Editing a nanobody against bacterial flavodoxin

How can one binder suit a surface that mixes greasy side chains, loop backbone and charged helix residues? This site on bacterial flavodoxin poses that problem: nonpolar groups favor burial, while polar groups that give up water need new partners.

Target: MKNIAIFYASSTGNTKAIAEQLSKNLDGIKEYNIKLTGCEYMRDYENLILGISTWEDGKMQEDWEKSWEEFSRIDFKNKKVAIFGLGNQKKYKNNFLDAMGKLYKQLIKANAQVIGFTSTIGYEFEKSEAVIENSFVGLALDLENKEDNLKKIEEWTTILKREFK

Starting nanobody: EVQLVESGGGLVQAGGSLRLSCAASGSISSFYLAGWYRQAPGKQRVVVASITGTDTKAYSNSVKGRFTISRDNAKNTVYLQMNSLKPEDTAVYYCWLLSYNPKYYWGQGTQVTVSS

Backbone model:
Amino acid sequence: MKNIAIFYASSTGNTKAIAEQLSKNLDGIKEYNIKLTGCEYMRDYENLILGISTWEDGKMQEDWEKSWEEFSRIDFKNKKVAIFGLGNQKKYKNNFLDAMGKLYKQLIKANAQVIGFTSTIGYEFEKSEAVIENSFVGLALDLENKEDNLKKIEEWTTILKREFK
Amino acid sequence: EVQLVESGGGLVQAGGSLRLSCAASGSISSFYLAGWYRQAPGKQRVVVASITGTDTKAYSNSVKGRFTISRDNAKNTVYLQMNSLKPEDTAVYYCWLLSYNPKYYWGQGTQVTVSS
Repeated sequence: MKNIAIFYASSTGNTKAIAEQLSKNLDGIKEYNIKLTGCEYMRDYENLILGISTWEDGKMQEDWEKSWEEFSRIDFKNKKVAIFGLGNQKKYKNNFLDAMGKLYKQLIKANAQVIGFTSTIGYEFEKSEAVIENSFVGLALDLENKEDNLKKIEEWTTILKREFK
Repeated sequence: EVQLVESGGGLVQAGGSLRLSCAASGSISSFYLAGWYRQAPGKQRVVVASITGTDTKAYSNSVKGRFTISRDNAKNTVYLQMNSLKPEDTAVYYCWLLSYNPKYYWGQGTQVTVSS
């Protein structure tokens, strides 16, 4: 299997649960909680999955904020990176998944090959920094739509298995 | 360099059908997301259908059950079959593709006009 790991931060456990499901679907790949390990282990993987939740009016989750300087020093050249975001499209309709968009912008600045773009169809948000042209820059998950998350994760991991090195 | 050319638009009466084609100059099996969006005069564009490299299809609520997206890799063509057309479907329709390095490609659009 390819050298793949998941890096996430979670305040309420919802992002952690998504990371666990992704790991299960990818044959138990390693999961790193950034709060506990920081970002250093990202350097060791050719294929990365990064998970981030969006809070309030588009703020990124606090452990990602605390680790941002460390994250920003990593060069992602020759690495493939997929992103998943968790938010609430109805409660924060003008900032849906903005933290995922911020993560994407830094990854591009750091020379990553970002993969795993998904369709915006079926969503009811009004604005999102995670949308470029006609797609999300990663897997878009809604806290209040848990029944659909499992199916979306399954479909996304099928794409990732084909696209990772 | 991939170029996209849309065709198949035109004038049709409500209840009728049209089939849009999007011919690509390169292999579409090398792209992992393709779709159609439309833009009516004075309106924001709306993505109406998408298809992945693994043939997963999605449709907006306004067209679900009436429109079908498909692809033919041998002809490097993406299709949009539009049935039960309504005046509200009147718009310029644009095809788009997203490559693995991710780069967007889109065409010049084809006009669809549905009269009542």

All structures and outcomes here are computed, with each edit judged by a model's rating of the interface and nothing measured. Numbering runs sequentially along each chain, without an antibody scheme. Every mutant is built on and compared with the current lead, and only a superior mutant passes its edits on.

1. What does Y100L do in the nanobody's CDR3? Prediction: it is neutral, so the starting design remains the current lead. Tyrosine hydrogen-bonds to target R162 and packs against target E163, while leucine keeps only the packing. That hydrogen bond seems to contribute little.

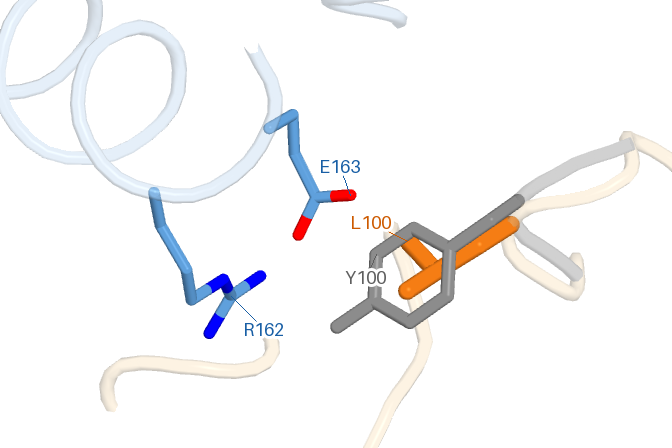
Y100L beside target R162 and E163, with the old side chain gray, the new one orange and target residues blue. Dashes in these pictures mark polar contacts in a single prediction; the text follows the consensus of the predictions, so the two can differ.

2. How does T54I fare in CDR2? Prediction: the edit is beneficial, and this mutant becomes the current lead. Threonine only grazes target T158 and R162, whereas isoleucine rests against E155, T158, I159 and R162 of that helix. A larger nonpolar side chain probably suits I159 and the carbon portions of its polar neighbors.

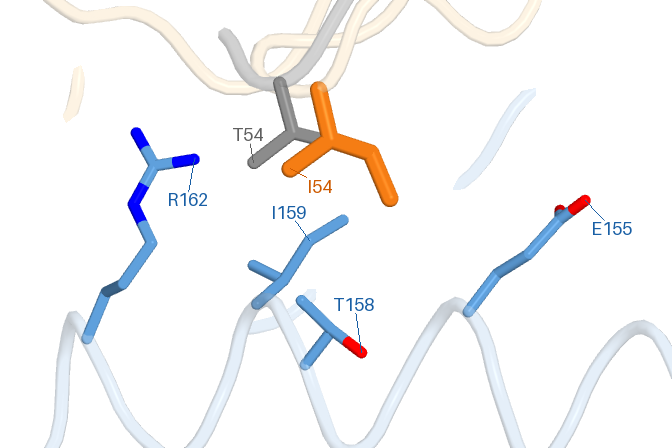
T54I with target E155, T158, I159 and R162.

3. What if Y100L is paired with Y104H, also in CDR3? Prediction: the pair is deleterious. Leucine gives up hydrogen bonds to target R162 and E163. Histidine retains tyrosine's bonds to target S135 and the I132 backbone, but framework R45 and W106 lose their contacts with target E133. Since Y100L was neutral earlier, suspicion falls on histidine, although the background has changed.

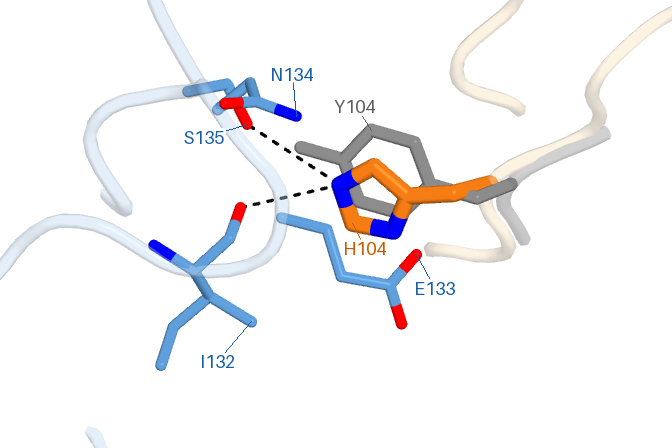
Y104H with target I132, E133, N134 and S135.

4. What follows from L33N in CDR1? Prediction: the mutant is inferior by the score. Leucine lies against target T118 and S119. With asparagine, the model cannot place the binder reliably, so lost nonpolar packing is only a possible explanation.

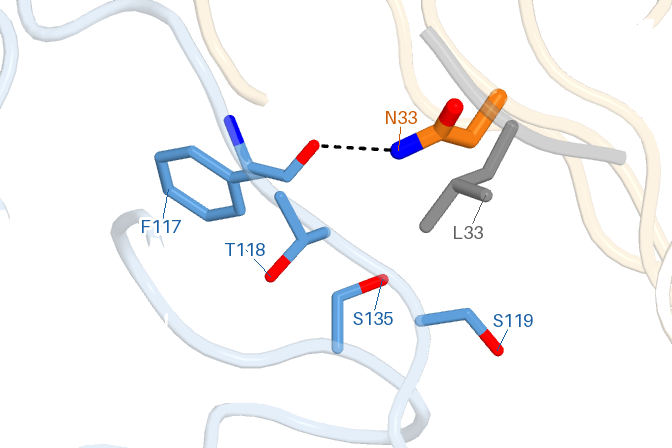
L33N with target F117, T118, S119 and S135.

5. How do S30R and Y32Q act together in CDR1? Prediction: they are strongly beneficial, and both enter the current lead. Serine has no lasting contact, but arginine forms a salt bridge with target E163. Glutamine keeps tyrosine's packing on target I115 and F117, lets go of I159, and hydrogen-bonds to the backbone of G116 and F117. Both charge pairing and an amide matched to backbone could help, and their shares cannot be separated.

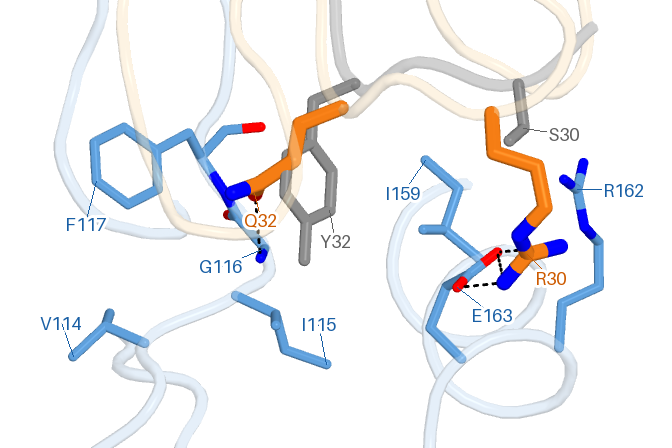
Y32Q and S30R with target V114 through F117, I159, R162 and E163.

6. What about Q32M in CDR1 with Y100V in CDR3? Prediction: this combination is deleterious. Methionine still touches target I115 and F117 but has no amide to reproduce glutamine's bonds to the backbone. Valine loses tyrosine's packing against target I115 and E163. Either loss could matter.

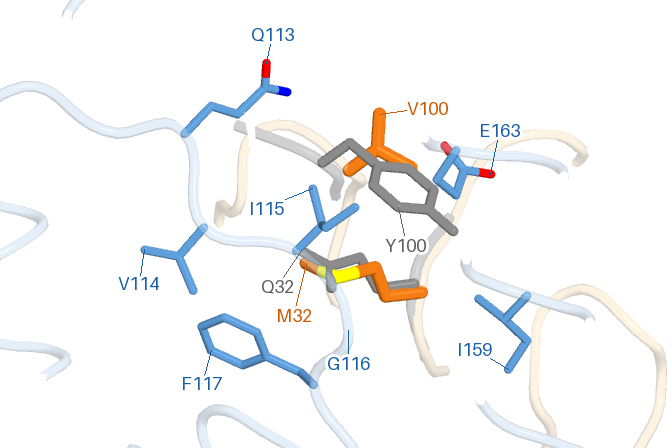
Q32M and Y100V with target Q113 through F117, I159 and E163.

7. Where do L98V and Y104F, both in CDR3, take the design? Prediction: the mutant is superior by the score and becomes the current lead. Valine, like leucine, contacts target F117. Phenylalanine forfeits the hydrogen bonds to target I132 and S135, but adds F117 to its packing on I132 and E133. Framework R45 also loses its salt bridge to target E133. Better nonpolar fit around F117 may outweigh these losses, though neither edit is tested alone.

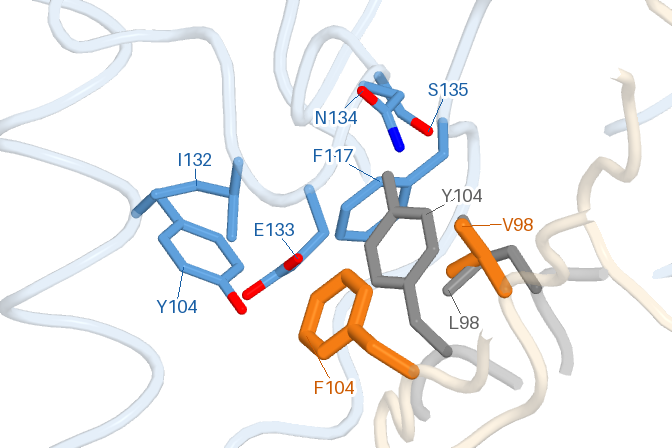
Y104F and L98V with target Y104, F117 and I132 through S135.

8. What comes of T56D in CDR2 with Y100K in CDR3? Prediction: together they are deleterious. Threonine scarcely reaches target E155, and aspartate puts a like charge beside it. Lysine turns tyrosine's hydrogen bond to target E163 into a salt bridge, while binder R30 loses its own. Repulsion and competition for one carboxylate are both plausible costs.

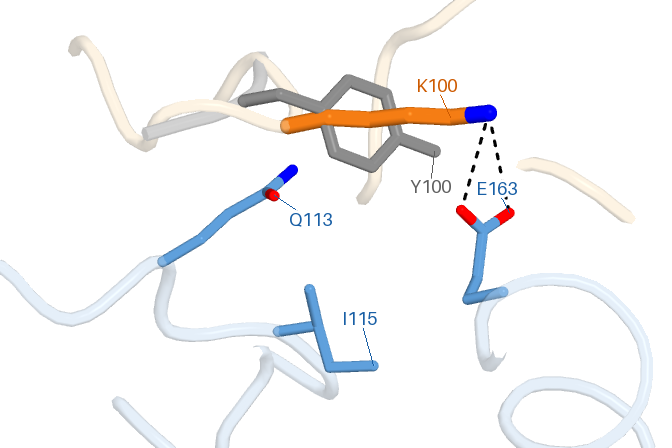
Y100K with target Q113, I115 and E163.

9. How does the design respond to R30N in CDR1 and F104K in CDR3? Prediction: it scores as inferior. Asparagine drops the salt bridge to target E163, and lysine abandons the ring's packing on target F117, I132 and E133. Neither finds a stable partner, and binder P102 and W106 lose contacts too, suggesting a wider loosening.

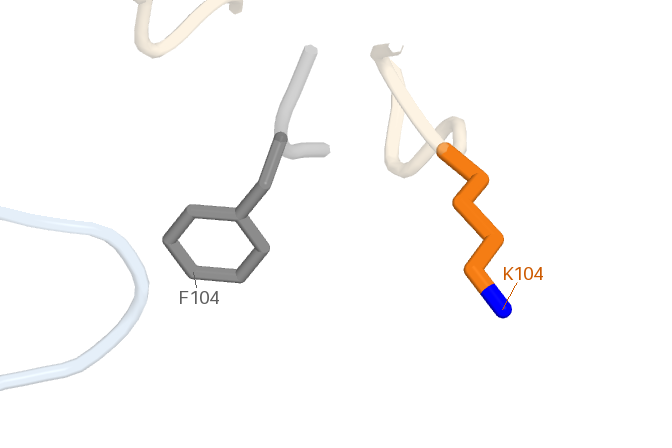
F104K, with the old binder overlaid on the new pose and no target residue near enough to draw.

10. What is the effect of I54G in CDR2 plus P102M in CDR3? Prediction: the effect is deleterious. Glycine surrenders isoleucine's packing on the target helix and merely brushes R162. Proline sits against target Y104 and F117, while methionine exchanges Y104 for I108, Q113 and V114. Its wider reach apparently cannot offset the lost helix packing, or carries a cost itself.

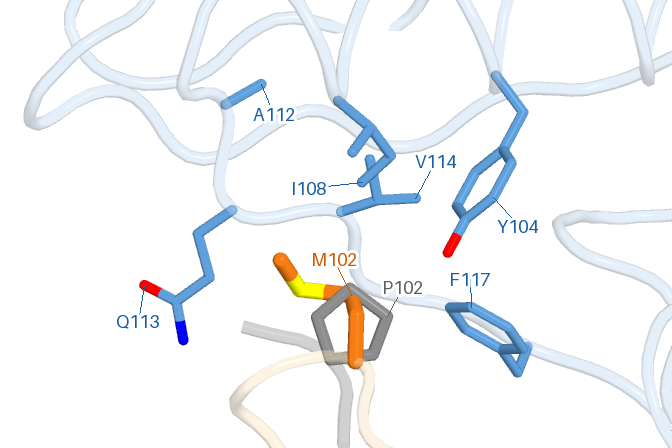
P102M with target Y104, I108, A112, Q113, V114 and F117.

11. What does P102V do alone in CDR3? Prediction: the edit is deleterious. Valine keeps target F117 and trades target Y104 for V114. Proline's ring restricts the backbone, so it may hold the loop in a useful shape.

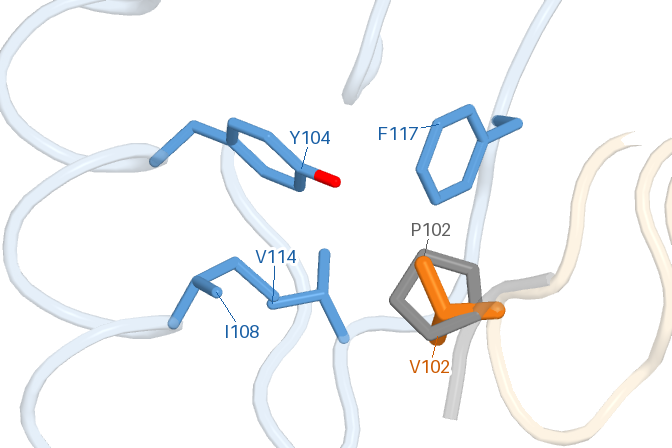
P102V with target Y104, I108, V114 and F117.

12. And if P102V is accompanied by R30N in CDR1? Prediction: the mutant is inferior by the score. The salt bridge from position 30 to target E163 disappears. Valine now keeps both target Y104 and F117 and adds V114, so it need not displace the Y104 contact. Because P102V is unfavorable alone, the cost of R30N remains unresolved.

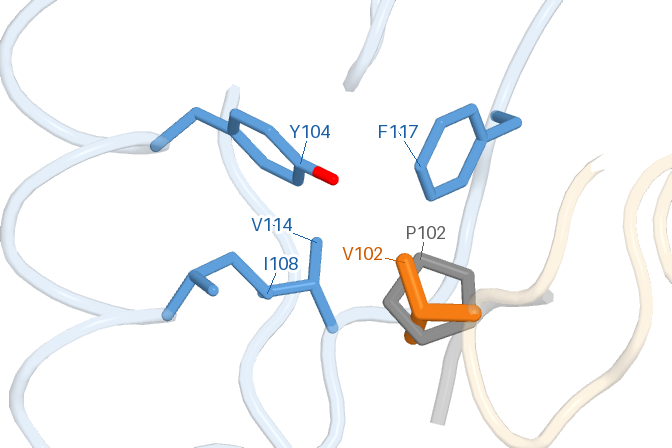
P102V in the mutant with R30N, beside target Y104, I108, V114 and F117.

13. What happens when P102V comes with T52E in CDR2? Prediction: these edits are deleterious. Threonine touches target I159, whereas glutamate turns to T118 and hydrogen-bonds to the S119 backbone. Binder I54 loses target T158 and I159, hinting that CDR2 slips along the helix. Valine again adds target V114 to proline's partners, and may itself explain the decline.

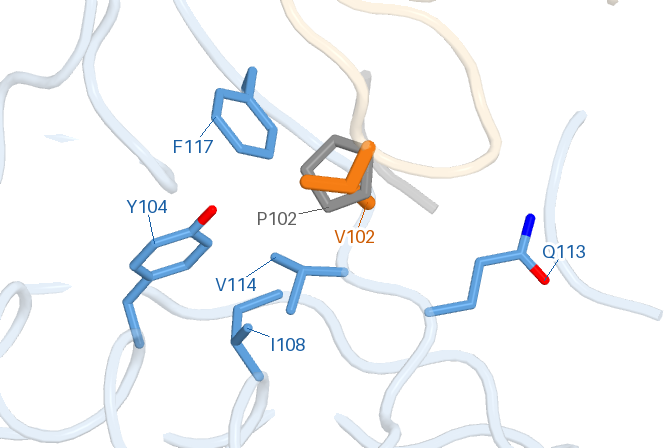
P102V in the mutant with T52E, beside target Y104, I108, Q113, V114 and F117.

14. How does Q32R play out in CDR1? Prediction: it is strongly deleterious. Glutamine bonds to the backbone of target V114, G116 and F117 and packs on I115. Arginine leaves all of these, approaches the like charge of target K80, and pairs with E163, which binder R30 and Y100 both release. One new salt bridge seems a poor exchange for that network.

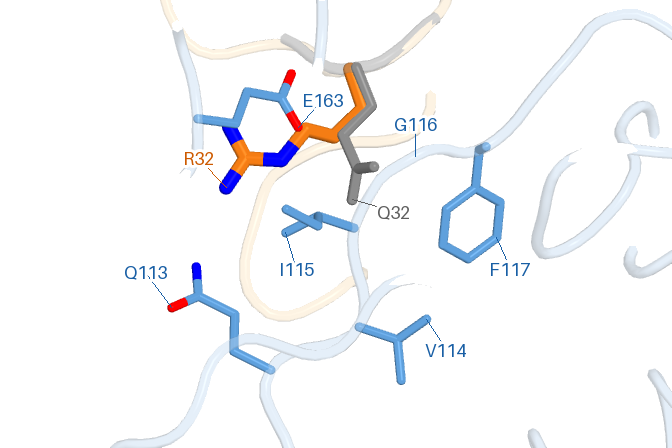
Q32R with target Q113 through F117 and E163.

15. What results from L33F in CDR1 with Y100K in CDR3? Prediction: by the score, the mutant is inferior. Phenylalanine extends leucine's packing on target T118 and S119 to F117 and S135. Lysine again bridges to target E163 while binder R30 lets go. That repeated exchange suggests competition, although the bulkier ring may also be at fault.

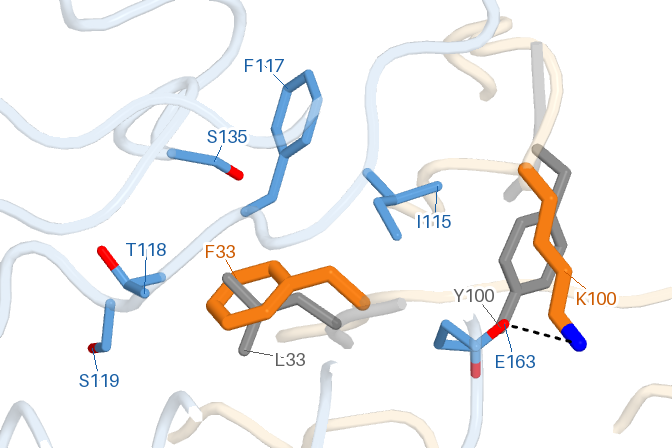
L33F and Y100K with target I115, F117, T118, S119, S135 and E163.

The best design overall is mutant 7, carrying S30R, Y32Q, T54I, L98V and Y104F. It is far superior to the start by the score, and its modelled interface is confident.

Final nanobody: EVQLVESGGGLVQAGGSLRLSCAASGSISRFQLAGWYRQAPGKQRVVVASITGIDTKAYSNSVKGRFTISRDNAKNTVYLQMNSLKPEDTAVYYCWLVSYNPKFYWGQGTQVTVSS

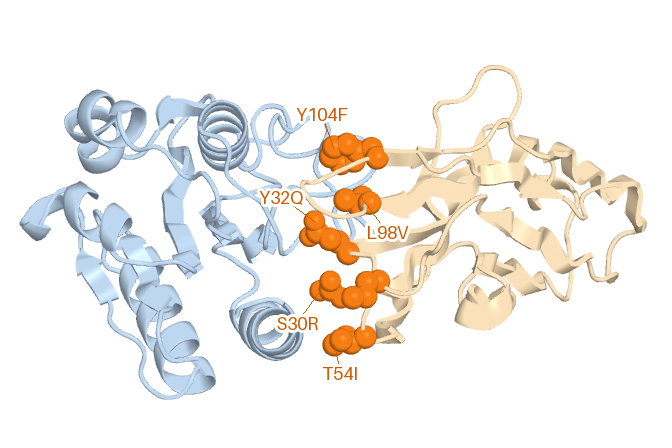
The whole final complex, with the target pale blue, the binder pale orange and side chains that differ from the start as orange spheres.

So what does this target want from a binder? The predictions favor glutamine at binder position 32, bonding to the target's V114, G116 and F117 backbone, and arginine at 30, paired with target E163. They favor a nonpolar isoleucine at 54 against the helix around target I159, and binder V98, P102 and F104 gathered around target F117. Leucine at 33 covers target T118 and S119, while framework Y37, R45, V47 and W106 meet the E133–N134 loop.

Among single edits, the predictions argue against arginine at 32, asparagine at 33 and valine at 102. More tentatively, from paired edits, they discourage an acid beside target E155, a second cation competing for E163, glycine at 54, and histidine or lysine at binder position 104. Here an added contact is best judged together with the contacts it displaces.